Researcher: The target is shikimate kinase from Clostridia: MSENSNLFLIGFMGTGKTAIGKRLSHALGKKFIDTDDEIEKVTKMSISQIFLRHGEFRFRSEEKLALRKACTHDNAVIATGGGAVLSEENTKLMTDTGRILCLTARPEVIQRRVKRRDDRPLLHRDKSIEKIKELLDERVPYYEKYAEAFFDTSDDEHDKVVERILEHLGERKTHGGAQNSAGG

The starting nanobody, numbered sequentially along its chain, is: QVQLVESGGGLVQAGGSLRLSCAVSGRTFSIGTMGWFRQAPGKEREFVATIVVPWGITLYADSVKGRFTISRDTAKNMVFLQMNSLKIEDTALYYCAVADRILGSTSPTAEELNYWGQGTQVTVSS

Modeller: All structures and binding outcomes here are computed predictions, not measurements.

Researcher: The first candidate is G104->A in the binder's CDR3, where the glycine backbone hydrogen-bonds to target E144. Should I worry that this wrecks binding?

Modeller: No, it is predicted to enhance it. Alanine keeps that bond, and binder I102 now also rests against E144. The methyl group may steady the loop by limiting backbone flexibility. This candidate becomes the template, the best design so far, on which further mutations are made.

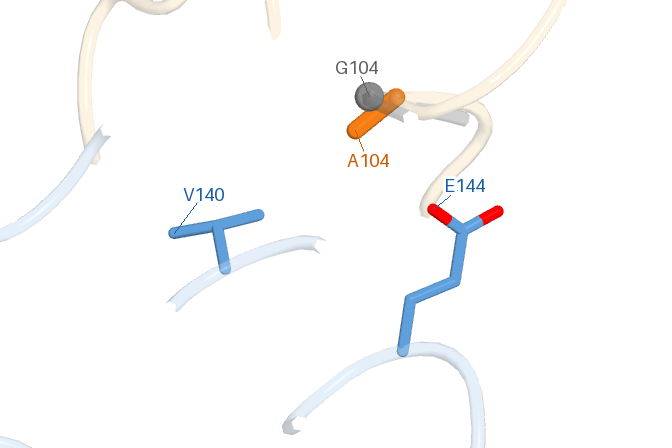
G104->A beside target V140 and E144, with the old residue in gray, the new in orange and the target's in blue. Dashes in these pictures mark polar contacts in a single prediction; some don't hold up in repeat predictions, and the text doesn't count them.

Researcher: Binder I31 in CDR1 lies against target T104, F150 and D152, G56 in CDR2 grazes target K133, and R101 in CDR3 has no steady partner. Does combining I31->P, G56->Y and R101->K reduce affinity?

Modeller: Yes, predicted affinity falls sharply, and no reliable binding arrangement emerges. Proline could cost hydrophobic contact and tyrosine could crowd CDR2, but their effects can't be separated.

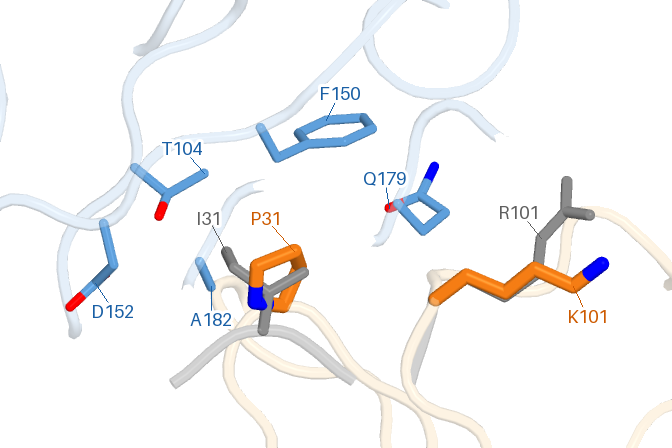
I31->P and R101->K, overlaid on the template's pose, with target T104, F150 and D152.

Researcher: Say we engineer in G32->L, D100->E and A104->R. Binder G32 in CDR1 and D100 in CDR3 make no lasting contact, while A104 has its backbone bond to target E144. Gain, loss or no real change?

Modeller: A large predicted loss, with the binder's placement left uncertain. Two very small residues become bulky, which may disturb the loops, though no single mutation can be blamed.

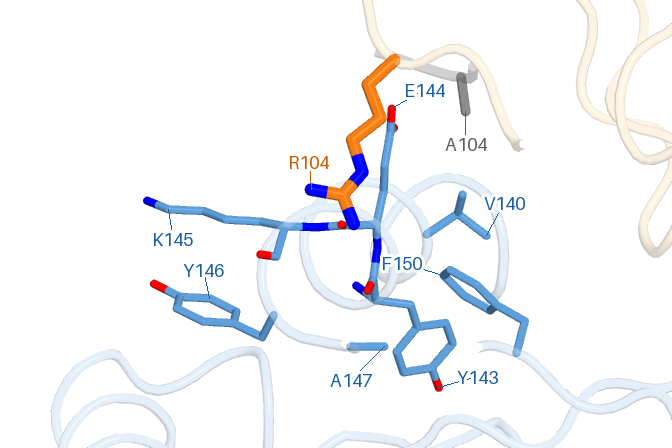
A104->R, overlaid on the template's pose, near target Y143, E144 and K145.

Researcher: Binder S105 in CDR3 hydrogen-bonds to target E144 through both backbone and side chain. Is the S105->E variant a stronger binder?

Modeller: No, it is predicted to be much weaker, and it finds no convincing fit. Serine's hydroxyl can donate a hydrogen bond to the target's carboxylate. Glutamate probably forfeits that bond while bringing two negative charges together.

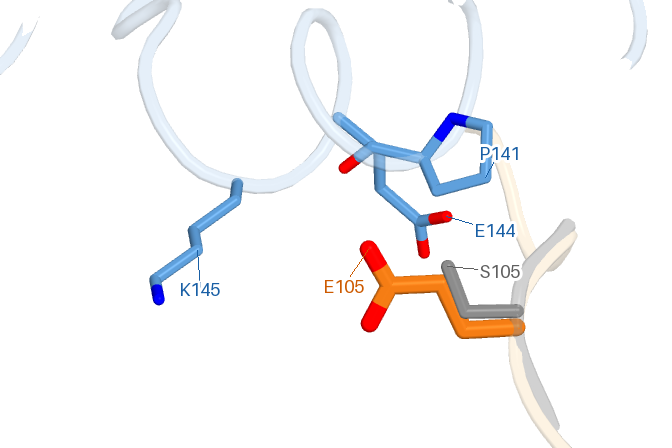
S105->E, overlaid on the template's pose, with target P141, E144 and K145.

Researcher: Take S30->N, G32->R and A104->M. Binder S30 in CDR1 touches target D152, G32 has no regular partner, and A104 bonds to target E144. Is this a poorer binder than the template?

Modeller: Yes, far poorer in the predictions. The new contacts can't be assigned with confidence. Methionine may be too long for position 104, but either CDR1 mutation could also be responsible.

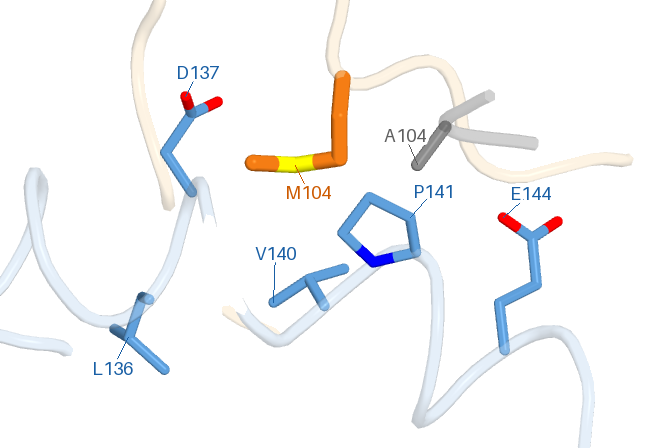
A104->M with target V140, P141 and E144.

Researcher: Binder I57 in CDR2 sits against target L136, D137 and V140, R101 lacks a stable contact, and A104 holds target E144. I'm worried that I57->V, R101->N and A104->Y might wreck binding. Should I be?

Modeller: Yes, binding is predicted to worsen greatly, leaving no dependable picture of the complex. Valine may reach the hydrophobic patch less well, and tyrosine may crowd CDR3, but neither idea is tested alone here.

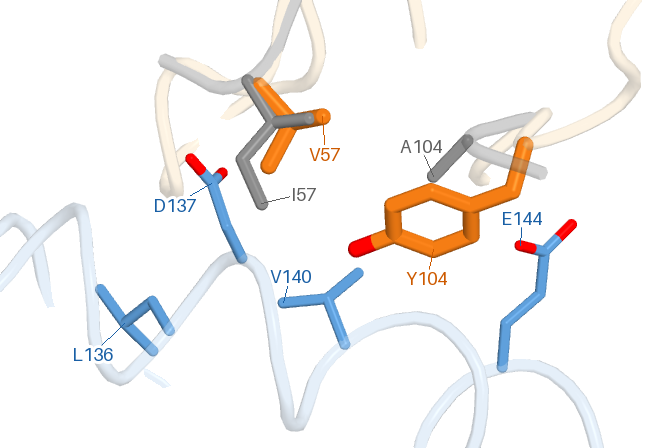
I57->V and A104->Y, overlaid on the template's pose, with target L136, D137, V140 and E144.

Researcher: Does I31->V alone reduce affinity? That shortens the binder isoleucine lying on target T104, F150 and D152.

Modeller: No, computed affinity is about steady. Valine keeps target F150 and D152 but lets go of T104, so that contact appears dispensable. Like isoleucine, it is hydrophobic and branches at the beta carbon, which may preserve the fit. With no clear gain, the template keeps I31.

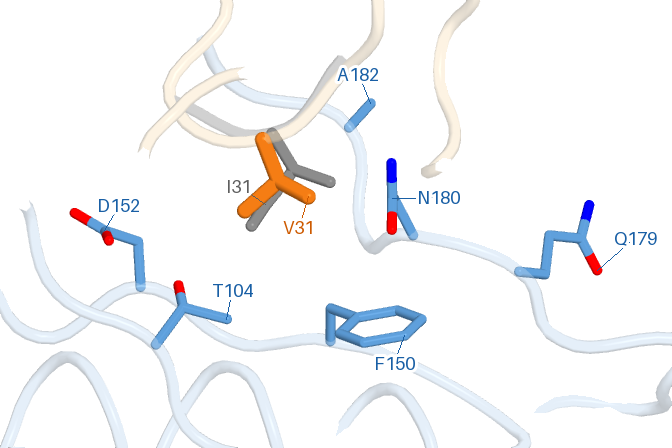
I31->V with target T104, F150 and D152.

Researcher: Say we put I31->L at that same spot, where isoleucine meets target T104, F150 and D152. Gain, loss or no real change?

Modeller: A large predicted loss, without a trustworthy placement. Leucine matches isoleucine in size but branches one carbon farther out. Since valine is tolerated, shape seems to matter here more than hydrophobicity alone.

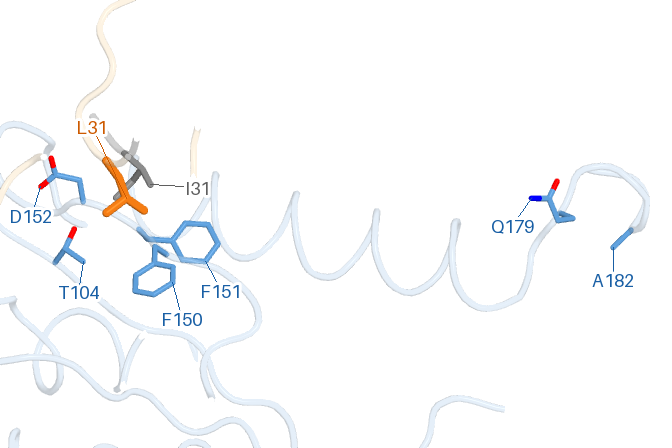
I31->L with target T104, F150, F151 and D152.

Researcher: Binder A104 meets target E144 through its backbone. Is the A104->K variant a stronger binder?

Modeller: No, it is modelled as much weaker, with no well-defined complex. Lysine near glutamate might suggest a salt bridge, but a backbone bond doesn't mean the side chain points at that partner. Limited room would fit both this result and the candidates carrying arginine, methionine or tyrosine here.

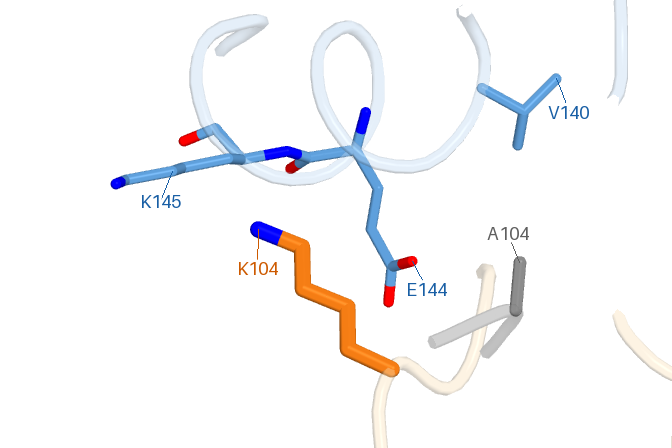
A104->K, overlaid on the template's pose, with target V140, E144 and K145.

Researcher: Binder G56 only brushes target K133. Is the G56->P variant a poorer binder than the template?

Modeller: Yes, it is expected to be far poorer, and its position on the target is unresolved. So faint a contact hardly explains that. Glycine allows backbone angles that proline forbids, so the CDR2 turn carrying binder W55 and I57 may be distorted.

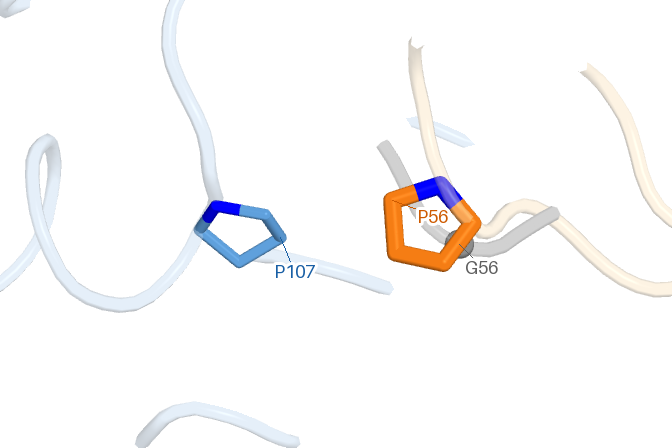
G56->P with target P107.

Researcher: I57->A trims the binder side chain that covers target L136, D137 and V140. Should I worry about binding?

Modeller: Yes, it is predicted to suffer badly, and no credible docking remains. Alanine is probably too short to cover the target's leucine and valine, giving up the benefit of burying them away from water.

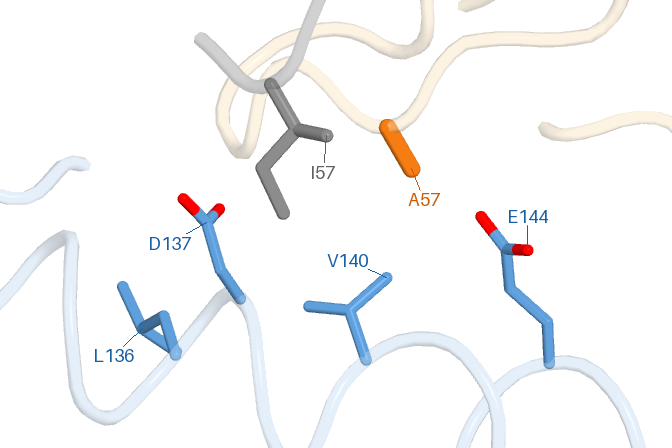
I57->A with target L136, D137 and V140.

Researcher: Binder G56 skims target K133, D100 has no consistent contact, and L103 in CDR3 just reaches target E144. Do G56->D, D100->K and L103->G together reduce affinity?

Modeller: Yes, modelled affinity drops steeply, with no reliable new contacts to inspect. These residues touch little of the target, so the cause may lie in loop shape or charge. Removing one glycine and adding another could change how both loops bend.

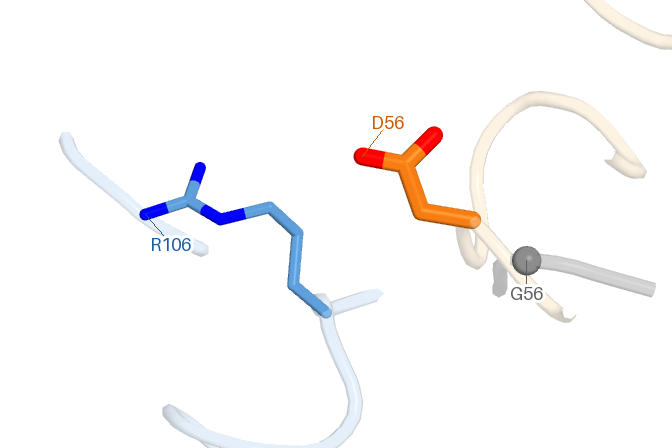
G56->D with target R106.

Researcher: Suppose we combine P54->Q, G56->L and S105->N. Binder P54 in CDR2 nestles against target T104, A105, R106 and D152, G56 grazes target K133, and S105 bonds to target E144. Gain, loss or no real change?

Modeller: A heavy predicted loss, and the binding mode is unclear. CDR2 loses both a rigid proline and a flexible glycine, while asparagine may not reproduce serine's bonding geometry. Any of these could contribute.

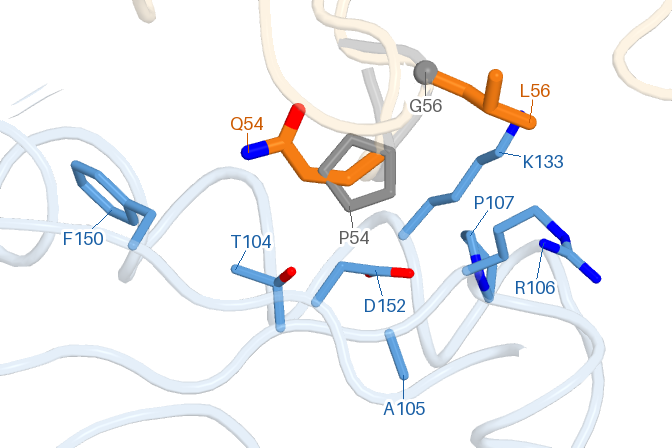
P54->Q and G56->L, overlaid on the template's pose, with target T104, A105, R106 and K133.

Researcher: Is P54->S on its own a stronger binder? It replaces the ring resting on target T104, A105, R106 and D152.

Modeller: No, the prediction is much weaker binding, with no settled orientation. Proline probably supplies both a compact nonpolar surface and a backbone restraint that positions neighbouring W55. Serine offers little of either.

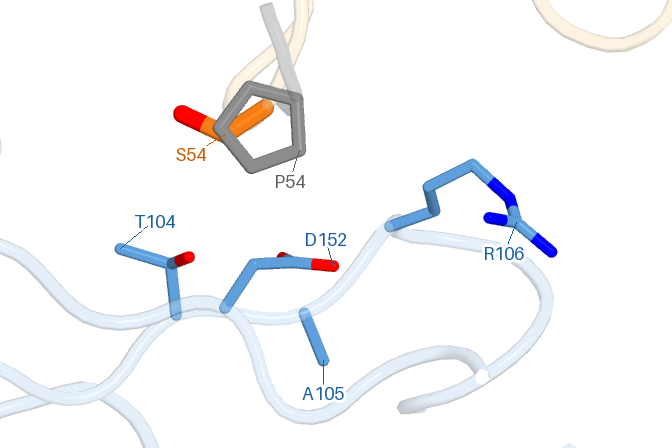
P54->S, overlaid on the template's pose, with target T104, A105, R106 and D152.

Researcher: Consider W55->Y, G56->Q and A104->K. Binder W55 contacts target T104, L136, V140, Y143 and F150, G56 brushes target K133, and A104 bonds to target E144. Is this candidate poorer than the template?

Modeller: Yes, predicted binding is far poorer, and the interface is uncertain. Tyrosine may fill that largely hydrophobic site less fully than tryptophan. However, A104->K is already very damaging alone, so the cost of changing W55 is unknown.

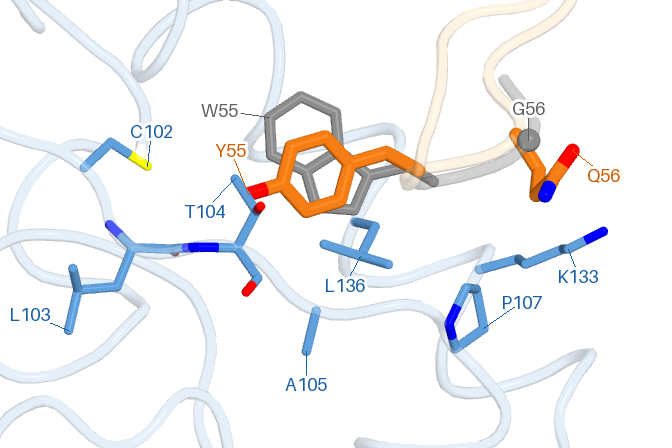
W55->Y and G56->Q, overlaid on the template's pose, with target T104, P107, K133 and L136.

Researcher: In the binder's CDR3, D100 has no steady partner, I102 leans on target E144 and F150, and L103 lightly meets E144. Should I fear for binding with D100->P, I102->M and L103->S?

Modeller: Yes, it is expected to worsen greatly, with no clear placement. Proline might redirect the loop, and flexible methionine might cover target F150 less snugly, but the mutations' shares can't be told apart.

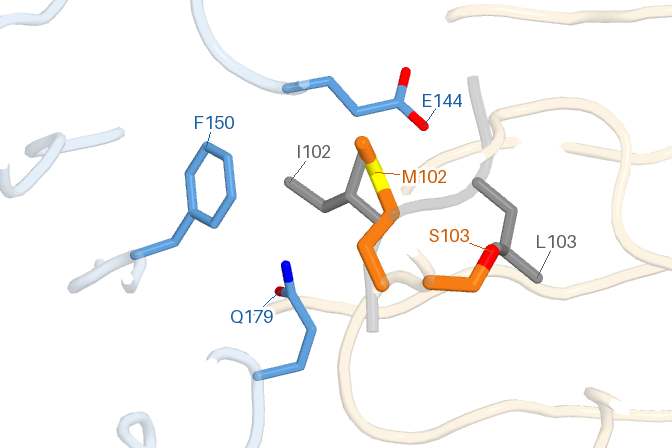
I102->M and L103->S, overlaid on the template's pose, with target E144, F150 and Q179.

Researcher: Binder S30, I31 and P54 all touch target D152. I31 also meets target T104 and F150, and P54 meets target T104, A105 and R106. Do S30->D, I31->T and P54->G reduce affinity?

Modeller: Yes, computed affinity falls a long way, and the binder moves. D30 has no stable contact, while T31 and G54 merely graze target R58 and V42, respectively. Binder W55 loses target F150, and A104 and S105 lose their backbone bonds to target E144. Aspartate may be repelled by target D152 while the other mutations remove nonpolar packing.

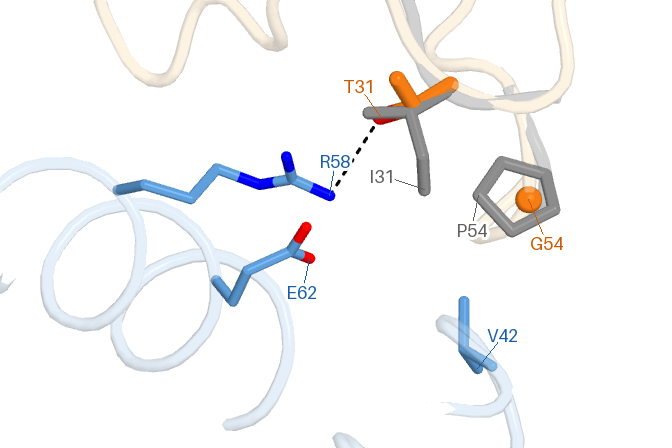
P54->G and I31->T, with the template overlaid on the new pose, near target V42, R58 and E62.

Researcher: Say we introduce T28->I, S30->Y and L103->Y. Binder T28 in CDR1 skims target G184, S30 rests on target D152, and L103 brushes target E144. Gain, loss or no real change?

Modeller: A predicted gain, making this the new template. The binder shifts, and Y30 hydrogen-bonds to target T104 while lying against F150, F151 and D152. Binder I31 gives up its contacts there. I28 has no steady partner, and Y103 still only brushes target E144. Binder F29 now reaches target R164, and W55 gains target P107 and a hydrogen bond to the backbone of target A105.

Tyrosine's ring and hydroxyl suit a mixed aromatic and polar patch, so Y30 is a plausible contributor, but no candidate isolates it.

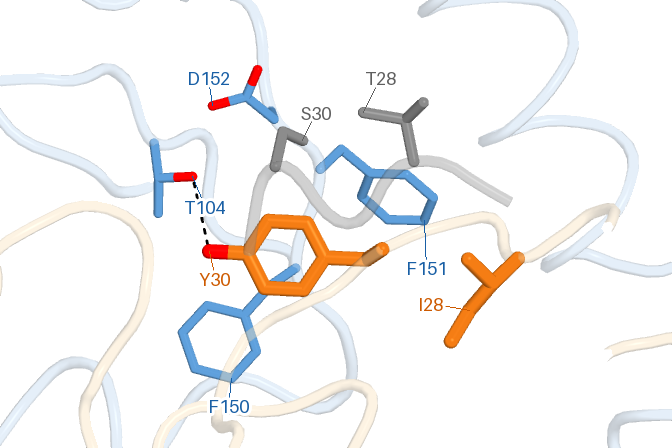
S30->Y and T28->I, with the previous template overlaid on the new pose, near target T104, F150, F151 and D152.

Researcher: Which design is best overall?

Modeller: This one, carrying T28->I, S30->Y, L103->Y and G104->A. It is predicted to bind far better than the start, with moderate confidence in its interface: QVQLVESGGGLVQAGGSLRLSCAVSGRIFYIGTMGWFRQAPGKEREFVATIVVPWGITLYADSVKGRFTISRDTAKNMVFLQMNSLKIEDTALYYCAVADRIYASTSPTAEELNYWGQGTQVTVSS

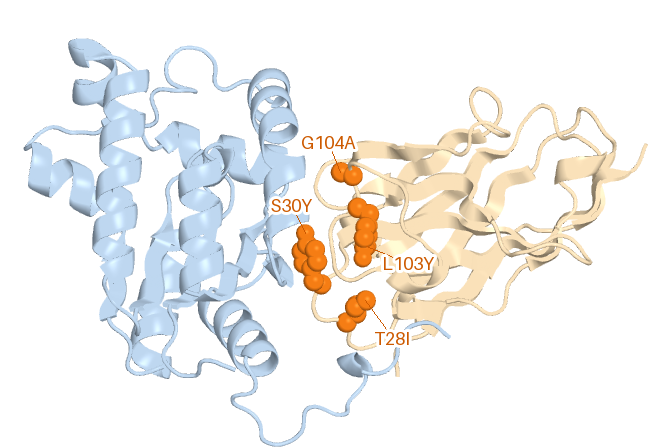
The final complex, with the target in pale blue, the binder in pale orange and side chains that differ from the start as orange spheres.

Researcher: So what does this target want from a binder?

Modeller: The predictions favor hydrophobic cover supported by hydrogen bonds. In the best design, aromatic Y30 covers target T104 and F150 through D152, and F29 lies on target R164 and E167. Binder W55 spans target T104, P107, L136 and V140, while I57 and I102 cover target V140 and F150, respectively.

Target E144 is held by the backbone of binder 104, where alanine does best among the residues tried, and by the small hydrogen-bond donor S105. Binder R101, earlier unengaged, lies on target F150 and bonds to the backbone of target E144, A147 and E148.

On the earlier template, the predictions also favor keeping binder P54 and G56, probably for loop shape, and a beta-branched hydrophobic residue at 31. They argue against long side chains at 104, a negative charge at 105, proline at 56 and trimming I57 to alanine.